# Fitting a minibinder to enoyl-CoA hydratase

The surface this binder covers on enoyl-CoA hydratase from Aerococcus has two parts: a group of helices with hydrophobic and charged side chains, and a strand whose backbone is open to hydrogen bonding. The 77-residue minibinder lays helices over the first and pairs its own strand with the second.

Target sequence: MEEKQNQKRRFQVGDTFSTTESFRERDIMLYMGVTDDHNPLYLPGREGAQIPPIALIGAVTRTVSGQFPGPNSDLVELNFTINNPIYHHVTLTFHFEILRVDELKGYLTIHVITNNETTGEKNVMDAMITVLPQYMDH

Starting binder: SDSEFEKQFRKVLAAFSESDDDDFELSESGIAAAFLFLADAFSAISREDFSDEELKVIRKAHKLLQKIDLNNLRLRF

This is the structural model for those sequences.
């Protein structure tokens, strides 16, 4: 019988996780309506509407708090760079990798590389995240 | 609702109690709270109906973040 609810999990350097997200025009329009942000970059243009940076990072932080490392993880530090404009109607893959485990503080350092699967562009967003995970049993 | 959203919402409210106008500067922790609050609001946008109070906080947080470069940012929480 498996005792899985809120199990402690030991994370190691080299552990990975990937998730895929699609962004539609309606998601950007919802963003503009909620924030009252009418930046022309978010309106449909010749290249399409750009995805707001906060929406991109939200996919990362949601993954951190929900899946990798998972619930009750505390963010300690976040560094990110958006290297290329990302337009709507694309599929993005976010690749997470643990680069460092600080045994003294219990921190994980996670590197996130985001690829645009629709355009073939690599590393359109790069992030480095420090988290304090909630332990899960192995 | 989302417990992570409520946690960030309260942090942002605390930060805003230190200043109520557009011509102020948030602490580093206040900026980080505003950023994470907005990121959570839009990543888990299964919440289609924000209250008027939530919308005010969202819009204020967003306005403050428009003053910083969101394409290359470092946040400490």
């Amino acid at each position: 019988m498996e005792e899985k609810q809120n199990q402690k999990r030991r994370f190691q350097v080299g552990d990975t996780f990937s998730t895929t997200e699609s962004f539609r025009e309606r998601d950007i329009m919802l963003y503009m309506g909620v924030t009252d942000d009418h930046n022309p970059l978010y309106l449909p243009g010749r290249e399409g509407a750009q995805i707001p940076p906060i929406a991109l990072i939200g996919a990362v932080t949601r993954t951190v708090s929900g899946q990798f490392p998972g619930p009750n993880s505390d963010l300690v530090e976040l560094n990110f760079t958006i290297n290329n404009p990302i337009y709507h109607h694309v599929t993005l893959t976010f690749h997470f990798e643990i680069l460092r485990v600080d045994e003294l503080k219990g921190y994980l350092t996670i590197h996130v590389i985001t690829n645009n699967e629709t355009t073939g562009e690599k590393n359109v967003m790069d992030a480095m995240i420090t988290v304090l995970p909630q332990y899960m049993d192995h | 609702s989302d417990s992570e959203f409520e946690k960030q919402f309260r942090k942002v409210l605390a930060a805003f109690s230190e200043s109520d106008d557009d011509d102020f500067e948030l602490s580093e922790s206040g900026i980080a709270a505003a950023f994470l609050f907005l990121a959570d609001a839009f990543s888990a946008i299964s919440r289609e109906d924000f209250s008027d109070e939530e919308l005010k906080v969202i819009r204020k947080a967003h306005k403050l973040l428009q003053k910083i470069d969101l394409n290359n940012l470092r946040l400490r929480f």

All structures and outcomes here are computed predictions, not experimental measurements. Each mutant is made from, and compared with, the best design so far, called the baseline. Mutations are always in the binder, and target residues are marked as such.

## 1. F50V, R59Y, N71V, L73Y

With F50V, R59Y, N71V and L73Y, the binder is predicted to hold the target far more loosely. In the baseline, F50 rests on target V34, R59 hydrogen-bonds to the backbone of target G33 and V34, and N71 and L73 pair with the target strand. The mutant cannot be placed reliably, so no single mutation can be blamed.

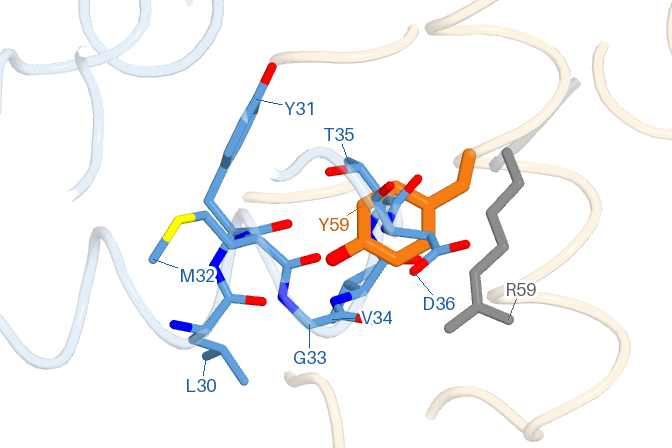
R59Y overlaid on the baseline pose, with the old side chain gray, the new one orange and target residues L30 to D36 blue. Here and below, any dashes link polar atoms that lie close in one sampled model; the discussion ignores those that don't recur across predictions.

## 2. E4R, S43E, R59K, N71K

Predicted binding with E4R, S43E, R59K and N71K improves greatly. Position 4, previously without a stable contact, now hydrogen-bonds to target S65 and the backbone of target T61. E43 trades serine's hydrogen bonds for one to the backbone of target A59 and a salt bridge with target R62. K59 loses arginine's hydrogen bonds, while K71 keeps the backbone pairing with target I82.

Arginine's reach and an acid beside a positive charge are plausible causes, though neither is tested alone. All four mutations enter the baseline.

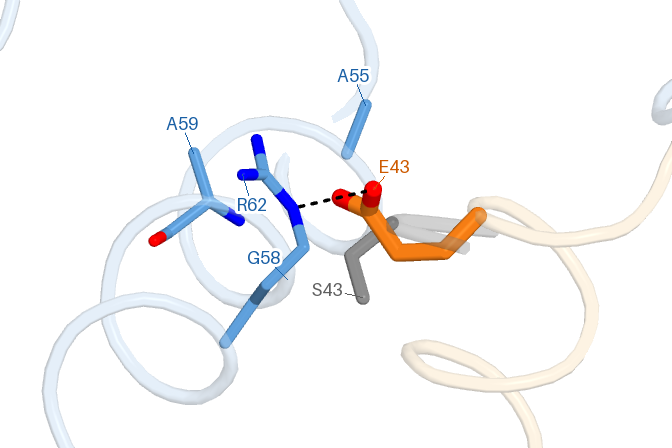
S43E with target A55, G58, A59 and R62.

## 3. N72L

For N72L, the computed result is a large loss of binding relative to the baseline. N72 hydrogen-bonds to target T81, which a leucine side chain cannot do. No dependable complex emerges, but the result suggests that this strand position needs a polar partner for the threonine.

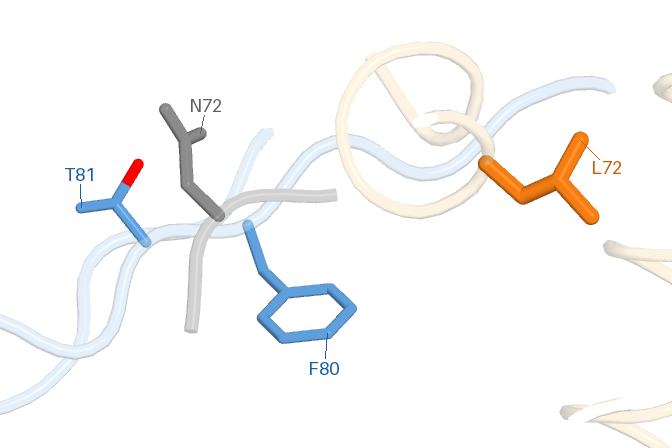
N72L overlaid on the baseline pose, beside target F80 and T81.

## 4. R4Q, F42Y, N72S, L73Q

Once R4Q, F42Y, N72S and L73Q are introduced, the modelled interaction stays about as strong. Q4 loses arginine's hydrogen bonds, and Y42 keeps most of phenylalanine's packing. S72 preserves the bond to target T81 and adds one to the backbone of target F80, with which Q73 still pairs. Gains and losses may cancel, and the baseline stays.

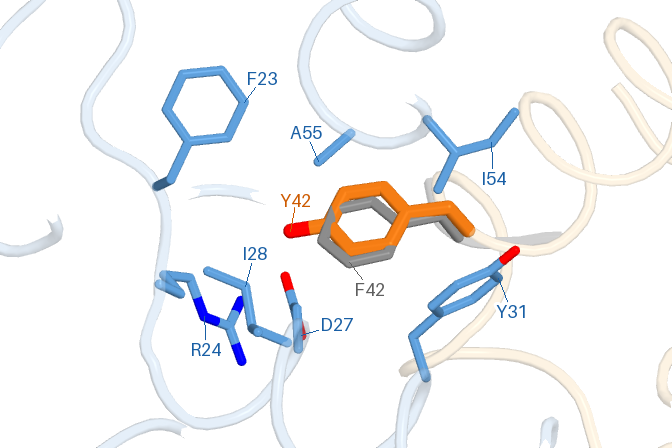
F42Y among target D27, I28, Y31, I54 and A55.

## 5. L38W, H62I, L70Y, R74H

Carrying L38W, H62I, L70Y and R74H, the binder is expected to bind much more loosely. The larger W38 and Y70 touch more of the target. However, I62 cannot make histidine's hydrogen bonds to target Y31 and D37, and H74 replaces a salt bridge to target E77 with a hydrogen bond. Extra packing may be poor compensation for these polar contacts.

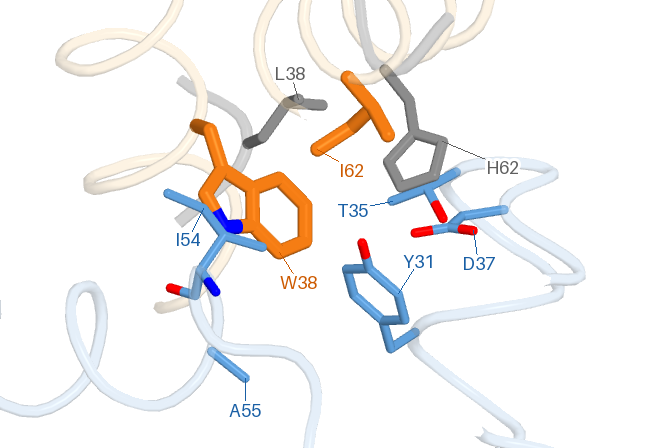
H62I and L38W with target Y31, T35, D37 and I54.

## 6. K59I, K71M, R76Y, F77W

Computed binding with K59I, K71M, R76Y and F77W worsens sharply. The mutations remove three positive charges, including R76, which forms a salt bridge with target E77, and enlarge the ring lying against target L75 and V76. Either change could hurt, but the mutant's placement is too uncertain to tell.

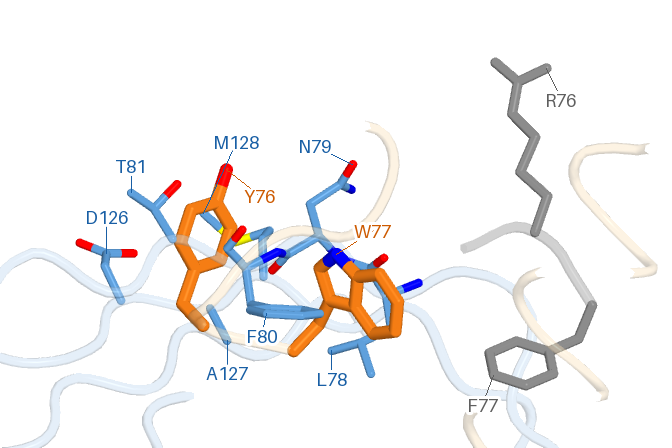
F77W and R76Y overlaid on the baseline pose, with target L78 to T81 and D126 to M128.

## 7. F35L, E43R, Q66F, F77Y

The mutant with F35L, E43R, Q66F and F77Y shows a large predicted loss of binding. In the baseline, F35 sits against target I54, I57 and F80, and Q66 hydrogen-bonds to target D37. E43R would put a positive charge beside target R62, making repulsion a reasonable suspect, though there is no trustworthy structure to confirm it.

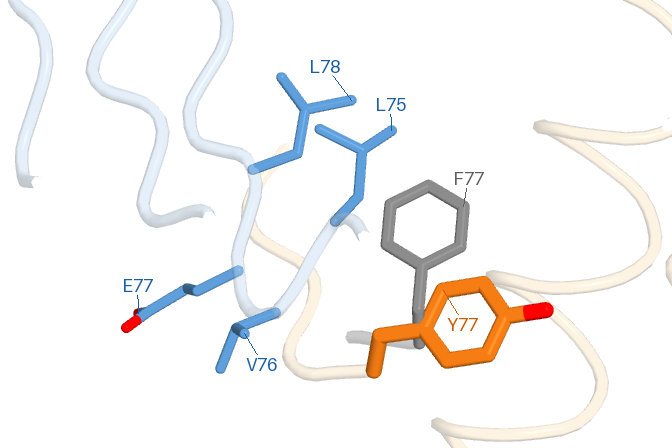
F77Y beside target L75 to L78.

## 8. F77L

Once F77L is introduced, the predicted interaction weakens. Leucine keeps the backbone bond to target V76 and still touches target L75 and V76, but no longer reaches target E77. Binder L36 also loses contact with target T61. The broad aromatic ring seems to cover this end of the strand better.

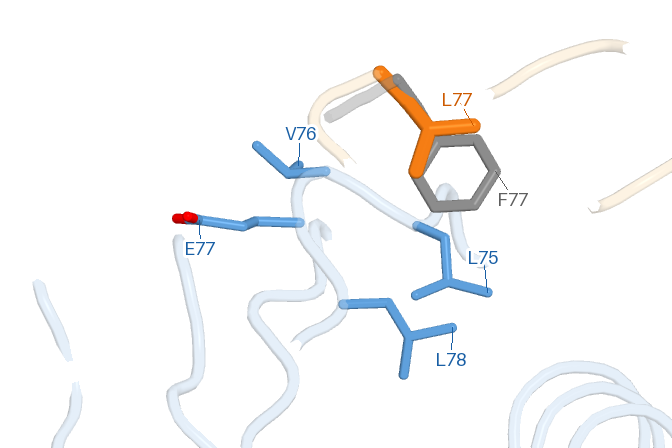
F77L with target L75, V76, E77 and L78.

## 9. L36F, A39M, N72M, F77L

With L36F, A39M, N72M and F77L, the modelled grip on the target is far looser. L36 lies against target T61 and L75, and A39 against target I54, so bulkier replacements may crowd the interface. The new contacts are unclear, but F77L is already unfavorable alone, and N72M removes the polar partner of target T81.

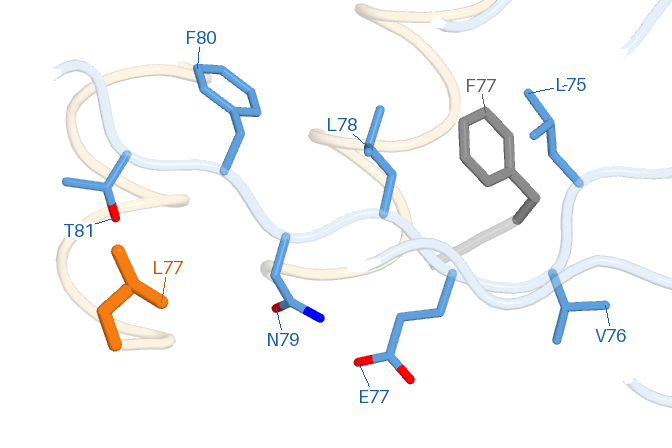
F77L overlaid on the baseline pose, along target L75 to T81.

## 10. R4H, L55K, L73V, L75P

Expected binding with R4H, L55K, L73V and L75P worsens greatly. Binder L75 pairs with the backbone of target L78, and proline, lacking an amide hydrogen, suits such pairing poorly. L55K also brings a charge to hydrophobic target V34, and R4H shortens the reach toward target S65. Without a reliable pose, these remain possible explanations.

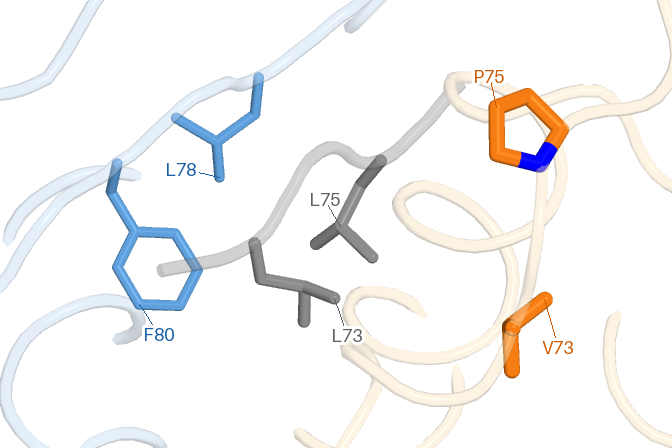
L73V and L75P overlaid on the baseline pose, with target L78 and F80.

## 11. L73Q

For L73Q alone, the predicted result is a gain in binding over the baseline. Like leucine, glutamine leans on target F80 and pairs with its backbone. Nearby, K71, R74 and F77 gain packing against target I82, E77 and L78 respectively, while F35, H62 and Q66 each lose a contact.

The strand may settle more closely, although the contacts at position 73 do not themselves explain the gain. L73Q joins the baseline; its companions in mutant 4 may have masked its benefit.

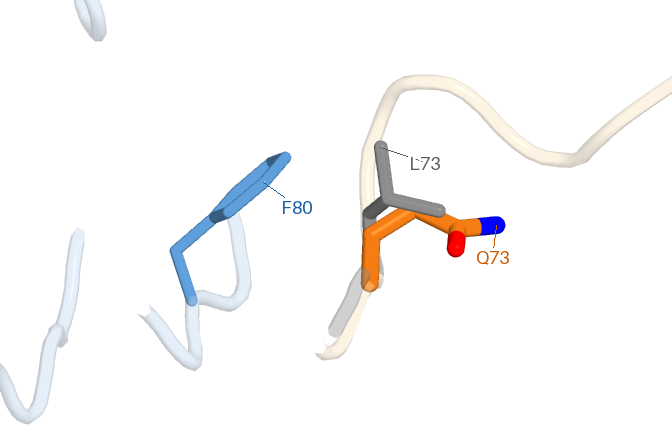
L73Q against target F80.

## 12. S46N, I58T, H62Y, L75V

Once S46N, I58T, H62Y and L75V are made, the computed interaction weakens drastically. S46 only grazes the target, but I58 and L75 make hydrophobic contacts with target V34 and L78, and H62 hydrogen-bonds to target D37. Disturbing any of these could matter, and the mutant finds no convincing position on the target.

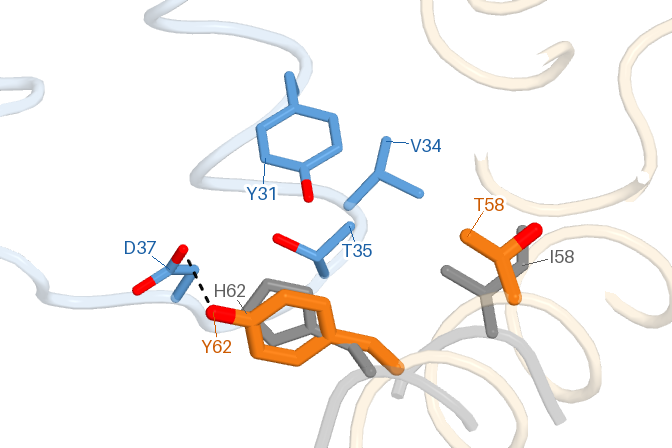
H62Y and I58T with target Y31, V34, T35 and D37.

## 13. I45V

With I45V, the binder is predicted to bind much like the baseline. The shorter valine loses target Y31 but still meets target D27, L30 and V34, which is apparently enough. The mutation is not carried forward.

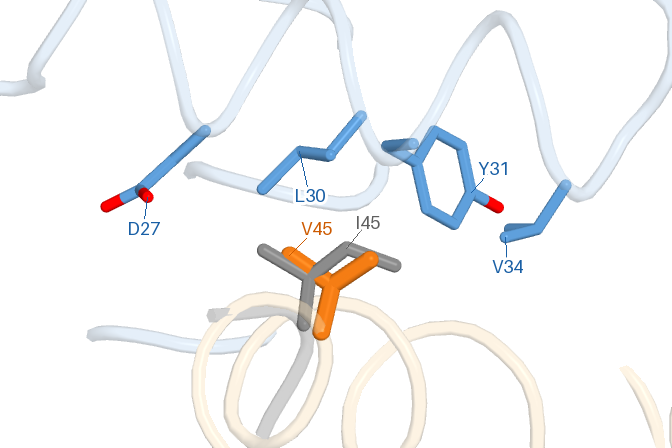
I45V with target D27, L30, Y31 and V34.

## 14. A32M

Modelled binding with A32M worsens severely. A32 has no lasting contact with the target, and the mutant has no well-defined pose, so contacts do not explain the loss. Methionine may simply be too large for this spot in the binder's second helix.

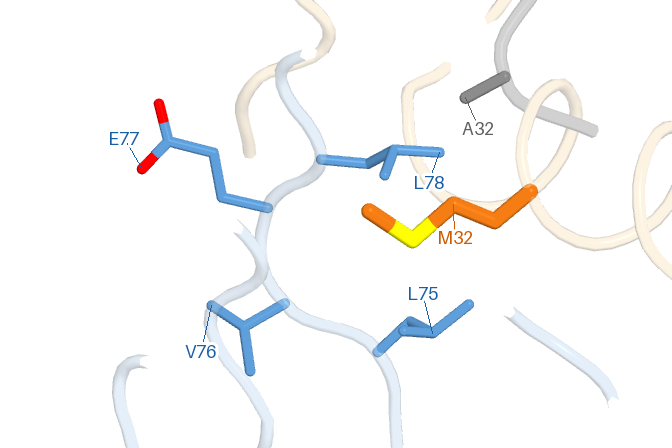
A32M with target L75 to L78.

## 15. D21G

The D21G mutant comes out about level with the baseline in predicted binding. Neither aspartate nor glycine engages the target steadily from this loop, which probably explains the tolerance. The baseline keeps D21.

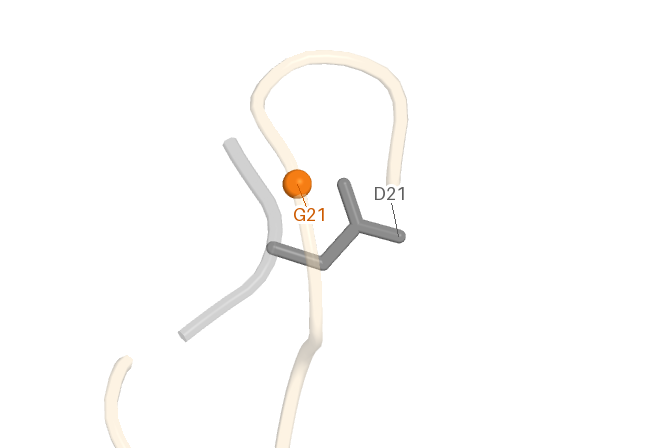
D21G, with no target residue near enough to draw.

## 16. L38I, F42M, L70I, K71Y

Once L38I, F42M, L70I and K71Y are introduced, the interaction is expected to weaken greatly. F42 nestles among target F23, D27, I28, Y31 and A55, a site that flexible methionine may fill poorly. L38, L70 and K71 touch target I54, P53 and I82 respectively. The mutant's arrangement is uncertain, leaving the cause unresolved.

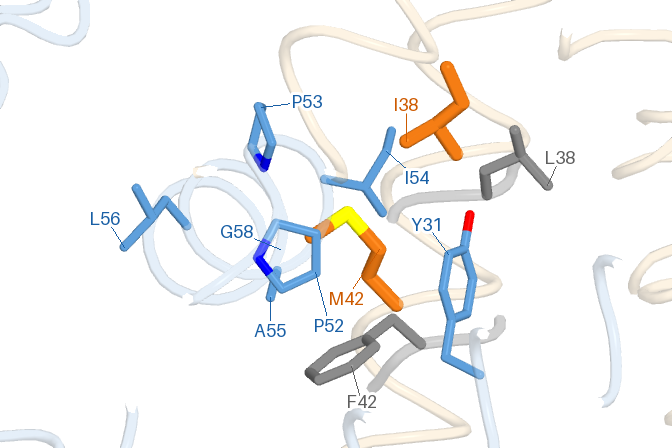
F42M and L38I overlaid on the baseline pose, near target Y31, P53, I54 and A55.

## The final design

The best design is mutant 11, which carries E4R, S43E, R59K, N71K and L73Q. It is predicted to bind far better than the start, with a confidently modelled interface.

Final sequence: SDSRFEKQFRKVLAAFSESDDDDFELSESGIAAAFLFLADAFEAISREDFSDEELKVIKKAHKLLQKIDLKNQRLRF

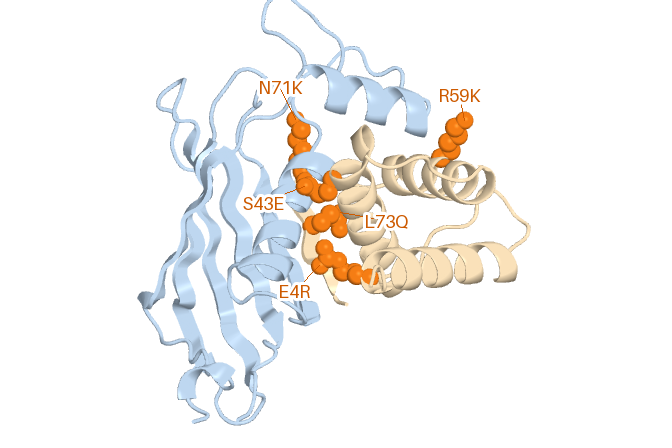
The final complex, with the target pale blue, the binder pale orange and side chains that differ from the start as orange spheres.

## What this target wants

Over the target helices, the predictions favor hydrophobic packing combined with polar contacts. Aromatic F35 and F42 and aliphatic L36, L38, I45, L55 and I58 supply the packing, with valine tolerated at 45. R4, E43 and H62 pair with target S65, R62 and D37 respectively, though their support comes only from combined mutations.

Along the target strand, the predictions favor backbone pairing through binder positions 71, 73, 75 and 77, with R74 beside target E77. Single mutations point to a hydrogen-bonding side chain at 72, glutamine over leucine at 73, and phenylalanine over leucine at 77.

The clearest things to avoid are leucine at 72 and methionine at 32. Less directly, the predictions also argue against a positive charge at 43, proline in the strand, and trading polar contacts for hydrophobic bulk.